User: The target is YqfC, and I have a nanobody as a starting point. Here are both sequences, numbered from 1 along each chain.
Target, YqfC: MDLRRGVSEALDLPKEIMLDLPLISLMGREEITIENHKGILTYGEESIRIGTKAGTLCIRGEDLGLKQLTTDVLVITGKVVALEFLT
Starting nanobody: QVQLVESGGGLVQAGGSLRLSCAASGFTSSYSIYHWYRQAPGKEREWVAAIDSIGGITHYADSVKGRFTISRDNAKNTVYLQMNSLKPEDTAVYYCNVLAQLSDSNVRRYWGQGTQVTVSA

Backbone model:
Amino acid sequence: MDLRRGVSEALDLPKEIMLDLPLISLMGREEITIENHKGILTYGEESIRIGTKAGTLCIRGEDLGLKQLTTDVLVITGKVVALEFLT
Amino acid sequence: QVQLVESGGGLVQAGGSLRLSCAASGFTSSYSIYHWYRQAPGKEREWVAAIDSIGGITHYADSVKGRFTISRDNAKNTVYLQMNSLKPEDTAVYYCNVLAQLSDSNVRRYWGQGTQVTVSA
């Protein structure tokens, strides 16, 4: 267990908020939720590239769309094929 | 209805500068992301730069980093693309678009009509 995770649990704060890291959640292969995103670089029906503190995240799929976009939360829908950090 | 109107294109010699504007109207959103794209004759449309509606996050394609600057004037609801050190390879129709969620809908992309930039050698 790294030190930053231990501090986060001691303060009862979510780890991703403490570290400014993206929290990525999949619901099957139909929906991806990304918390703590740093904007969208490119957006299309077959791929979406998202900025994060951990690097550029590329979601590849079919019929990709956005269900929600806020300062903190990004919800992508469609048929998800792959998830890749490009750097 | 949502409208994006680009302006500021024109003819310029290599090494010169242009400032493009994208005036947005017809929607209200708590958060949105604006992009500039460009399309040269015979080529696919390519992404150039991005800025969020708060103005805190910017991203650039590698081919324009250091030469182009995207910015936003929230009072005018206008996004700008300052293009410096222009090269003939920058010749293209430049499009802005916005990703925004209107009431009771998914996030949608809205495009402008484009503005021509021509850079002569």
What is this target, and where does the binder sit?

Expert: YqfC is a sporulation protein from Bacillota, and the sequence shown may be one domain of it. The site is mostly strand residues, E31, L41 to Y43, R49, G51, L66 to L69 and V75, plus loop residues H37 to I40, T70 and T71. It is largely greasy and polar surface, with lysines at K38 and K67 and an exposed aromatic ring at Y43.

Nothing here was tested at the bench; structures and binding effects alike are a model's predictions.

In the starting design, the binder's CDR1 places Y31 and I33 against the loops, while the H35 side chain hydrogen-bonds to the backbone of the target's I40 and L41. Framework W47 covers L41 and T42. In CDR2, I57 and H59 meet K38. In CDR3, L99 and R109 meet Y43, Q101 reaches K67, and V107 lies along L66, Q68 and L69. This design is the first incumbent.

User: Would Y31H plus L99I make the binder better?

Expert: Probably not; it looks far worse, so the incumbent stays. Y31, in CDR1, lies against the target's H37, L69, T70 and T71, and L99, in CDR3, against I40 and Y43. With the edits, the model finds no placement it trusts, so the new contacts can't be read. One possible reason is that histidine's smaller ring covers less of the Y31 patch, but the edits aren't separated.

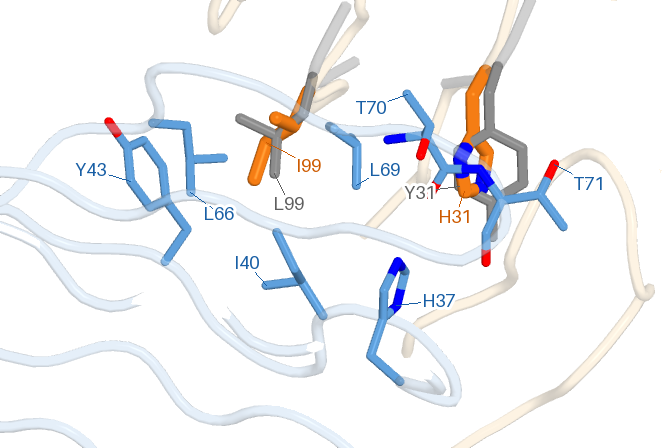
Y31H and L99I beside the target's H37, I40, Y43, L66, L69, T70 and T71, with old side chains gray, new ones orange and target residues blue. Each close-up shows one of several predicted models, with close polar atoms joined by dashes; some don't hold up in repeat predictions, and the text doesn't count them.

User: Tell me what Y31N with L99M does to affinity for the target.

Expert: Lowers it sharply, by prediction, and the incumbent is kept. The same two positions change: Y31 on the H37, L69, T70 and T71 patch, and L99 on I40 and Y43. Again the predicted complex is too uncertain to show what replaces those contacts. Asparagine is small and has no ring, so it probably fills less of the patch; methionine's share is unknown.

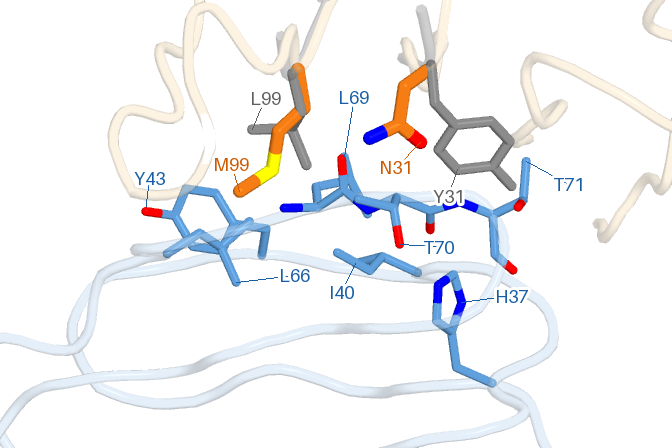
L99M and Y31N laid onto the earlier design's pose, near the target's H37, I40, Y43, L66, L69, T70 and T71.

User: Would the binder bind better or worse after S32D and V107L?

Expert: Worse, apparently, and by a large predicted margin; the mutant is dropped. S32, in CDR1, only grazes the target's L69. V107, in CDR3, does more: it pairs backbone to backbone with L66 and lies against L66, Q68 and L69. The mutant has no dependable pose. An acid beside greasy L69 may be unwelcome, but the bulkier leucine could equally be at fault.

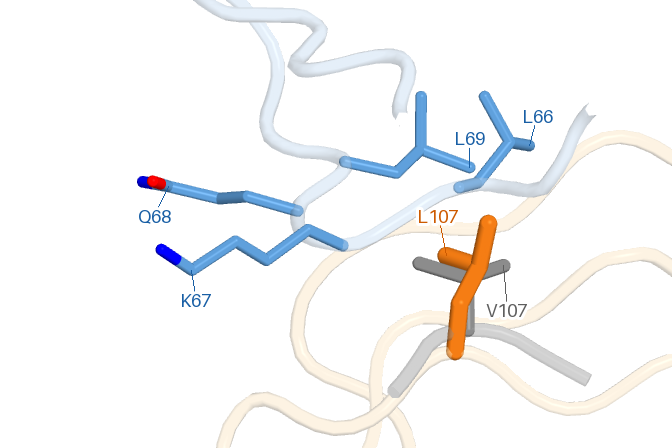
V107L laid onto the earlier design's pose, near the target's L66, K67, Q68 and L69.

User: Would Y31R together with H59P make the binder better?

Expert: Probably not; it looks far worse, and the incumbent holds. Y31 covers H37, L69, T70 and T71. H59, in CDR2, hydrogen-bonds through its side chain to the backbone of the target's K38 and touches L41. The model can't place this mutant reliably. Proline's side chain can't make that hydrogen bond, which may contribute, though arginine at 31 is just as much a suspect.

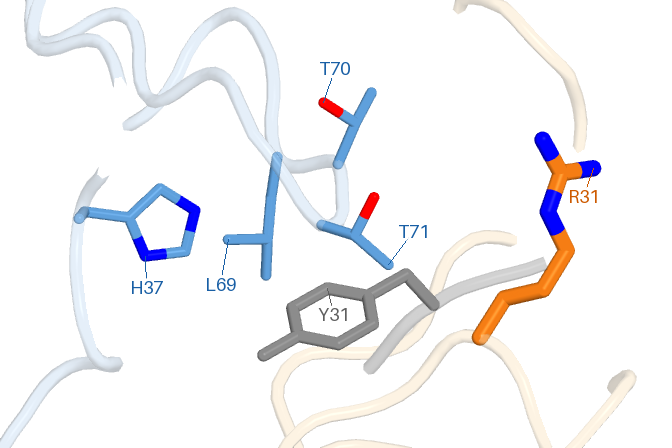
Y31R laid onto the earlier design's pose, near the target's H37, L69, T70 and T71.

User: Tell me what S32D with L99Y does to affinity for the target.

Expert: Lowers it, with a large predicted drop, so nothing is carried forward. S32 makes only slight contact with L69, while L99 sits on I40 and Y43. No trustworthy interface emerges for the mutant. Tyrosine is larger and more polar than leucine and may suit that greasy spot poorly, but S32D came along too, so the blame can't be assigned.

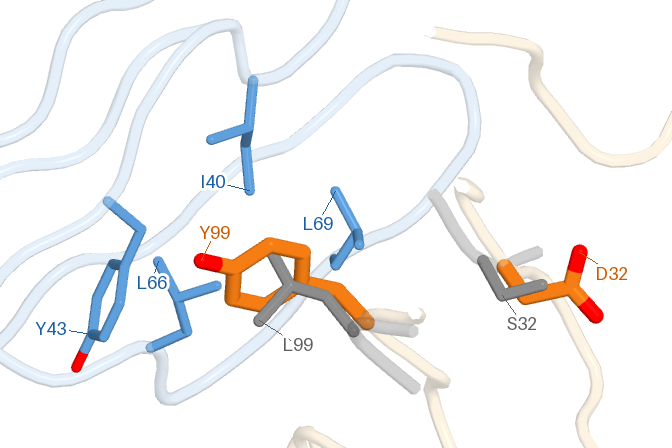
L99Y and S32D near the target's I40, Y43, L66 and L69.

User: Would the binder bind better or worse after Y31W and I54P?

Expert: Worse, apparently, and the predicted loss is large; the incumbent remains. Y31 fills the patch formed by H37, L69, T70 and T71, and I54, in CDR2, has a faint contact with T71. The pose is again unreliable. Tryptophan keeps an aromatic ring, so a ring alone may not be enough at 31; its extra bulk could be a problem, unless I54P is the cause.

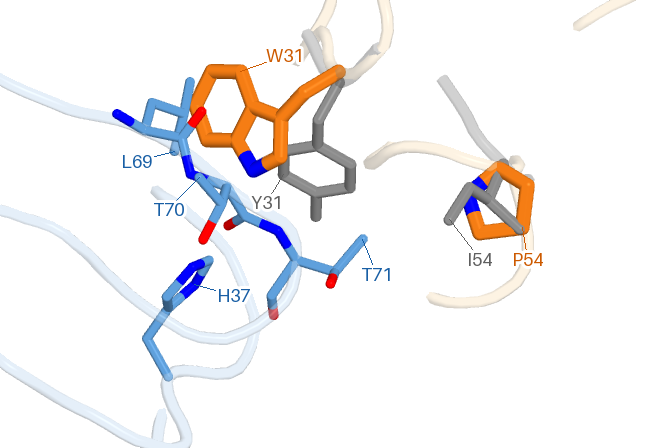
Y31W, from the mutant that also carries I54P, laid onto the earlier design's pose near the target's H37, L69, T70 and T71.

User: Would Y31G, on its own, make the binder better?

Expert: Probably not; it looks far worse, and the incumbent is unchanged. This edit stands alone, so the predicted loss belongs to position 31. Y31 touches H37, L69, T70 and T71; glycine has no side chain to touch them with, and the model loses confidence in the whole placement. The likely reason is simply the missing contact surface.

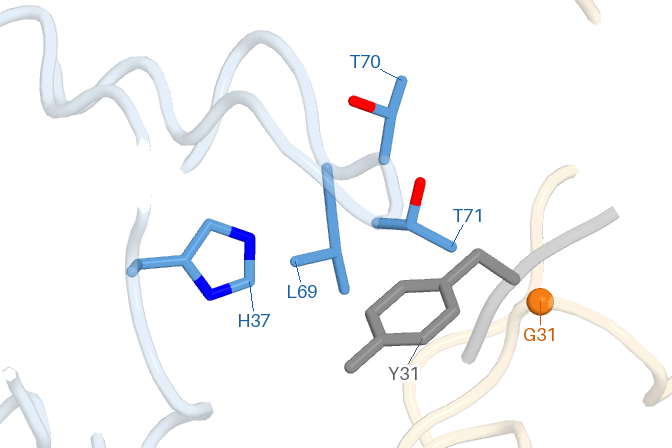
Y31G laid onto the earlier design's pose, near the target's H37, L69, T70 and T71.

User: Tell me what I57Y with S105W does to affinity for the target.

Expert: Raises it, by prediction, and this mutant becomes the incumbent. In CDR2, I57 rests on the target's K38, and Y57 still does. In CDR3, S105 has no steady contact, whereas W105 covers K67 and Q68. There is a price: Q101 swaps its hydrogen bond to the K67 backbone for contact with L69, and V107 loses its backbone pairing with L66. The large new aromatic surface at 105 probably outweighs this, though the pair was not split.

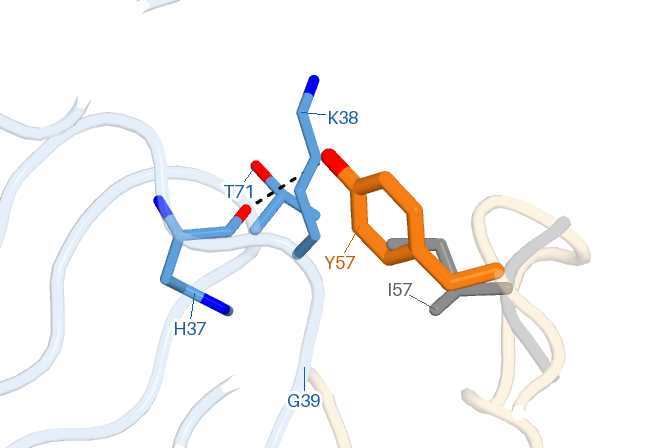
I57Y near the target's H37, K38, G39 and T71.

User: Would the binder bind better or worse after L102V and R109D?

Expert: Better, as predicted, and both edits are carried forward. Both positions are in CDR3. Residue 102 has no steady target contact before or after. R109 hydrogen-bonds to the backbone of Y43 and lies against that residue; D109 also hydrogen-bonds to Y43 and stays against it. The binder's N97 now joins in, with a hydrogen bond and packing on Y43. Aspartate's smaller size may make room for N97, though L102V can't be ruled out as a contributor.

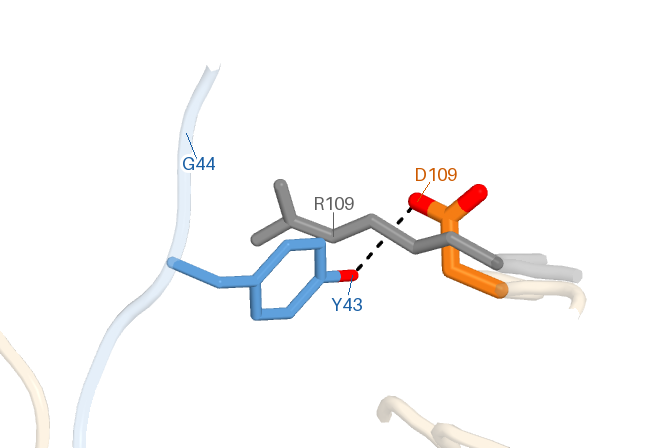
R109D near the target's Y43 and G44.

User: Would L99M plus D109T make the binder better?

Expert: Probably not; it looks worse, so the incumbent stays. L99 now touches I40, Y43 and L66, and M99 keeps all three. D109, by contrast, holds Y43 by a hydrogen bond and packing, and T109 has no steady contact. N97 loses its hold on Y43 as well. Threonine lacks aspartate's charge, which may matter here, but methionine is not cleared.

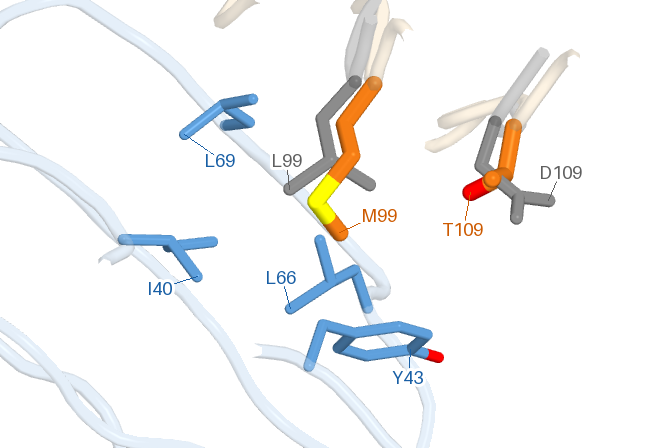
L99M and D109T near the target's I40, Y43, L66 and L69.

User: Tell me what L99F does to affinity for the target.

Expert: Lowers it, by prediction, and the incumbent is kept. As a single edit, it isolates position 99. F99 still meets Y43 and L66 but gives up I40. N97 also lets go of Y43, and Q101 trades its contact with L69 for a side-chain hydrogen bond to the K67 backbone. Phenylalanine is greasy too, so its bulkier, flat ring is the likelier difficulty.

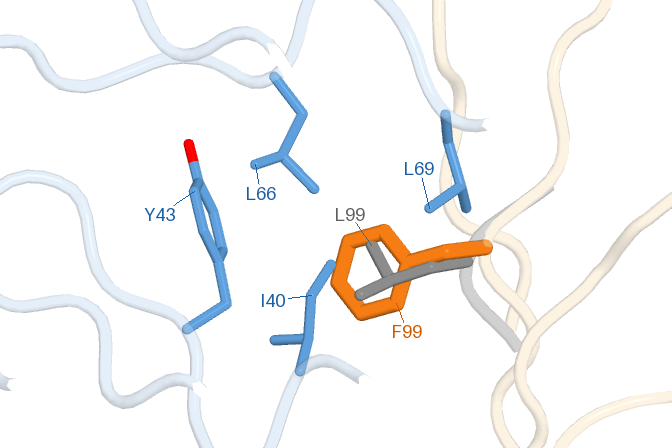
L99F near the target's I40, Y43, L66 and L69.

User: Would the binder bind better or worse after A100L?

Expert: Neither; the prediction is about the same, and the incumbent is retained. Residue 100, in CDR3, has no steady target contact as alanine or leucine. Around it, contacts shuffle: H35 moves from L41 to Y43, V107 gains K67, and Q101 gains a hydrogen bond to the K67 backbone but leaves L69. N97 also packs less on Y43. These gains and losses may roughly cancel.

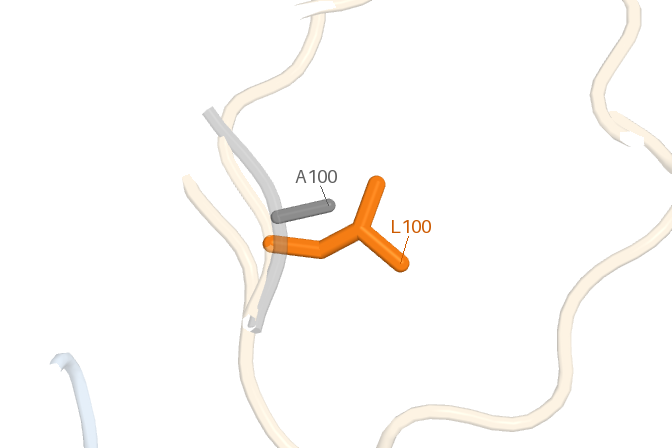
A100L, with no target residue close enough to be drawn.

User: Would Y31M with V107G make the binder better?

Expert: Probably not; it looks far worse, and the mutant is set aside. Y31 covers L69, T70 and T71 in the incumbent, and V107 sits on L66 and Q68. With both changed, the model offers no pose worth reading. Glycine removes the side chain that V107 uses, a plausible source of loss, but Y31M changes an equally busy position.

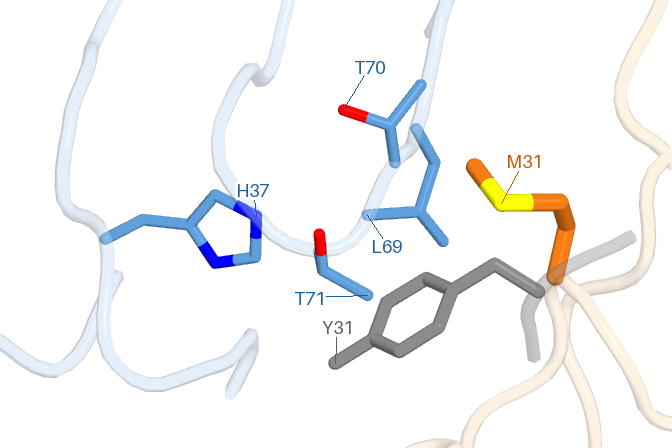
Y31M laid onto the earlier design's pose, near the target's H37, L69, T70 and T71.

User: Tell me what I54T with N106G does to affinity for the target.

Expert: Lowers it, by prediction, so the incumbent stands. I54, in CDR2, packs against T71, and T54 loses that contact. N106, in CDR3, only brushes K67, and so does G106. Y57 picks up a hydrogen bond to K38, yet that doesn't rescue the mutant. Threonine is more polar than isoleucine, which may explain the lost packing, though N106G could also contribute.

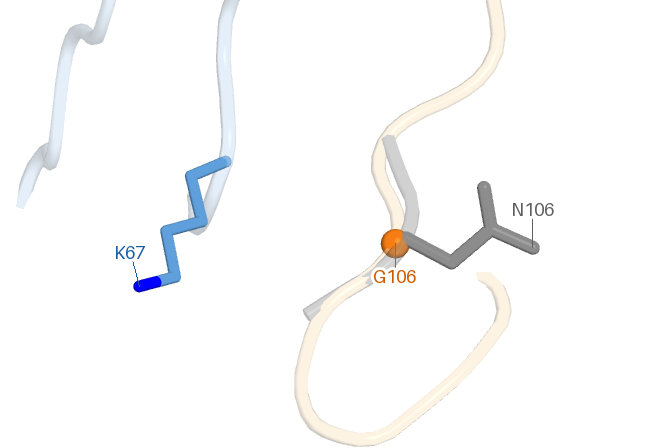
N106G near the target's K67.

User: Would the binder bind better or worse after H59E and V107K?

Expert: Worse, apparently, with a large predicted loss; neither edit is kept. The H59 side chain bonds to the K38 backbone and packs on K38 and L41, while V107 lies on L66 and Q68. The mutant's placement is too doubtful to interpret. Lysine at 107 puts a positive charge close to the target's K67, a plausible clash of like charges, but H59E is not excluded.

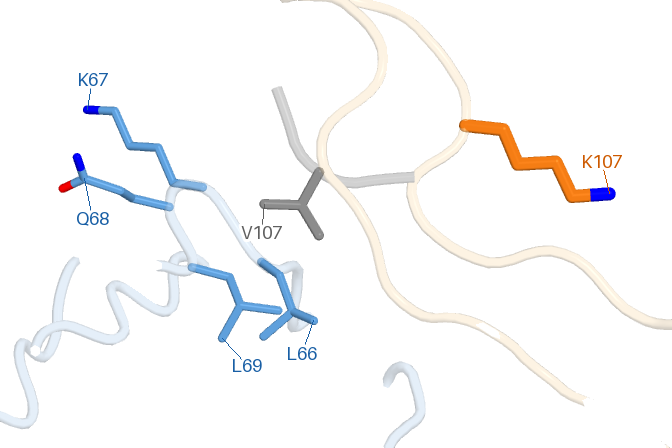
V107K laid onto the earlier design's pose, near the target's L66, K67, Q68 and L69.

User: Would I54V plus T58A make the binder better?

Expert: Probably, yes; this mutant is the new incumbent. Both edits are in CDR2. V54 keeps the contact with T71, and residue 58 touches nothing steadily before or after. Y57 gains a hydrogen bond to K38, and H35 shifts from L41 to Y43. On the other side, N97 loses its packing on Y43 and L99 its contact with I40. Valine stays greasy, which may be why T71 remains covered, but the contacts don't show which edit brings the gain.

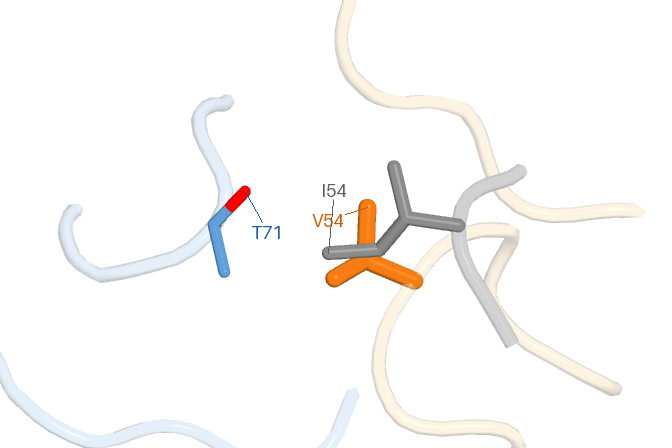
I54V near the target's T71.

User: Tell me what A100L does to affinity for the target in this new background.

Expert: Raises it, by prediction, and the edit is carried forward. Earlier, the same edit looked neutral; now it sits beside V54 and A58. Residue 100 itself only skims L69, as alanine or as leucine. The gains are nearby in CDR3: W105 reaches V75, and N106 pairs backbone to backbone with K67. Perhaps the larger leucine helps settle the loop, but the contacts don't say why the background matters.

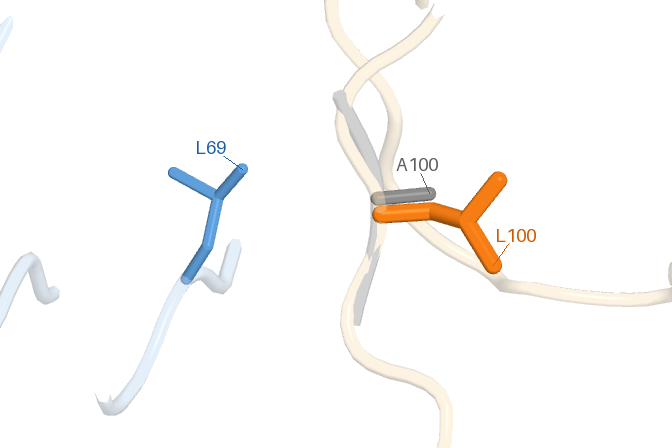
A100L near the target's L69.

User: Would the binder bind better or worse after I33V and H59D?

Expert: Worse, apparently, and the predicted drop is large; the incumbent stays. I33, in CDR1, packs on G39, I40 and L69, but V33 only grazes the latter two. H59 gives up its hydrogen bond to the K38 backbone, and D59 is left with a slight touch on L41. V54 also loses T71, and Y57 its hydrogen bond to K38. Q101's new bond to the K67 backbone doesn't compensate. Both replacements are smaller, so lost reach is a fair guess, with the shares unknown.

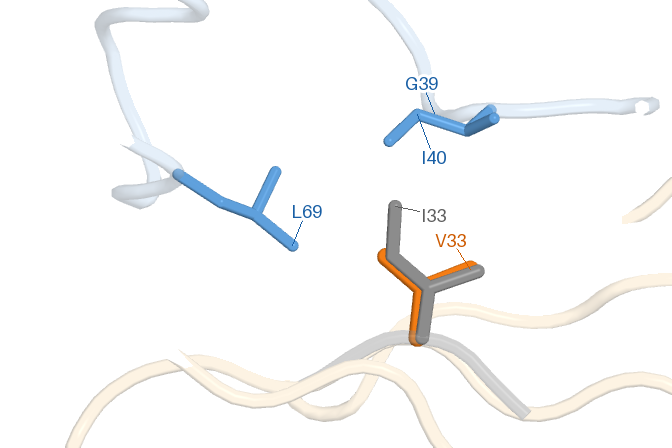
I33V near the target's G39, I40 and L69.

User: Would L99Y with D109L make the binder better?

Expert: Probably not; it looks far worse, and the incumbent is unchanged. Y99 holds Y43 and L66 and even adds I40, but L109 drops the hydrogen bond and packing that D109 makes with Y43. H35 also leaves Y43, and W47 loses both its bond to the L41 backbone and its packing there. V107 and Q101 gain backbone-directed bonds to L66 and K67, too little to offset this. Leucine can't hydrogen-bond through its side chain, a likely part of the loss, but tyrosine may share the blame.

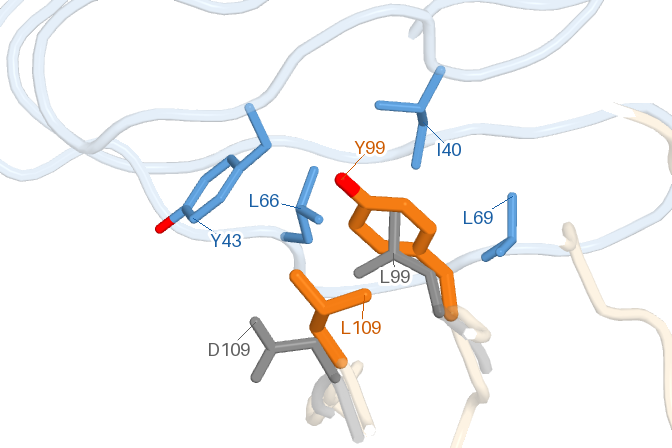
L99Y and D109L near the target's I40, Y43, L66 and L69.

User: So which design is best overall, and what does it look like?

Expert: The best is the incumbent carrying I54V, I57Y, T58A, A100L, L102V, S105W and R109D. It is predicted to bind far better than the starting nanobody, with a confidently modelled interface.
Best design: QVQLVESGGGLVQAGGSLRLSCAASGFTSSYSIYHWYRQAPGKEREWVAAIDSVGGYAHYADSVKGRFTISRDNAKNTVYLQMNSLKPEDTAVYYCNVLLQVSDWNVRDYWGQGTQVTVSA

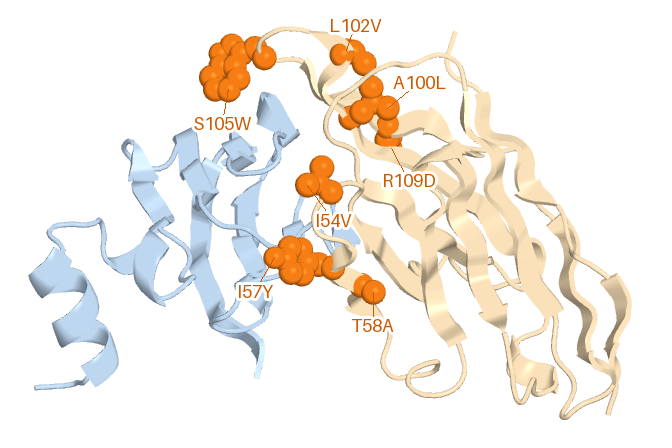
The whole final complex, with the target pale blue, the binder pale orange, and side chains that differ from the start as orange spheres.

User: What does this target want from a binder?

Expert: The predictions favor keeping Y31 in CDR1, on the patch of H37, L69, T70 and T71. Six replacements there all look far worse, though only glycine was tried alone. I33 and H59 also seem worth keeping: one is a greasy contact for G39, I40 and L69, the other a side-chain bond to the K38 backbone. Their evidence comes only from paired edits. H35 and W47 hold the central strand around L41 and were never varied.

In CDR3, position 99 favors leucine. Phenylalanine alone looks worse, and isoleucine, methionine and tyrosine appear only in losing pairs. Position 107 seems to want valine's modest, greasy side chain; leucine, glycine and lysine all accompany large losses, again in pairs. An acid at 109 suits Y43, and both threonine and leucine lose that contact.

A broad aromatic at 105 is favored over K67 and Q68, and tyrosine at 57 can serve K38, though the two arrived together. A small greasy residue at 54 keeps T71 covered. Leucine at 100 helps only in the later background, so a neutral edit can merit a second look.

What to avoid, on these predictions, is stripping or reshaping the Y31 patch, putting a positive charge at 107, or giving up the hold on Y43. An acid at 32 is also doubtful, though it was never tried alone.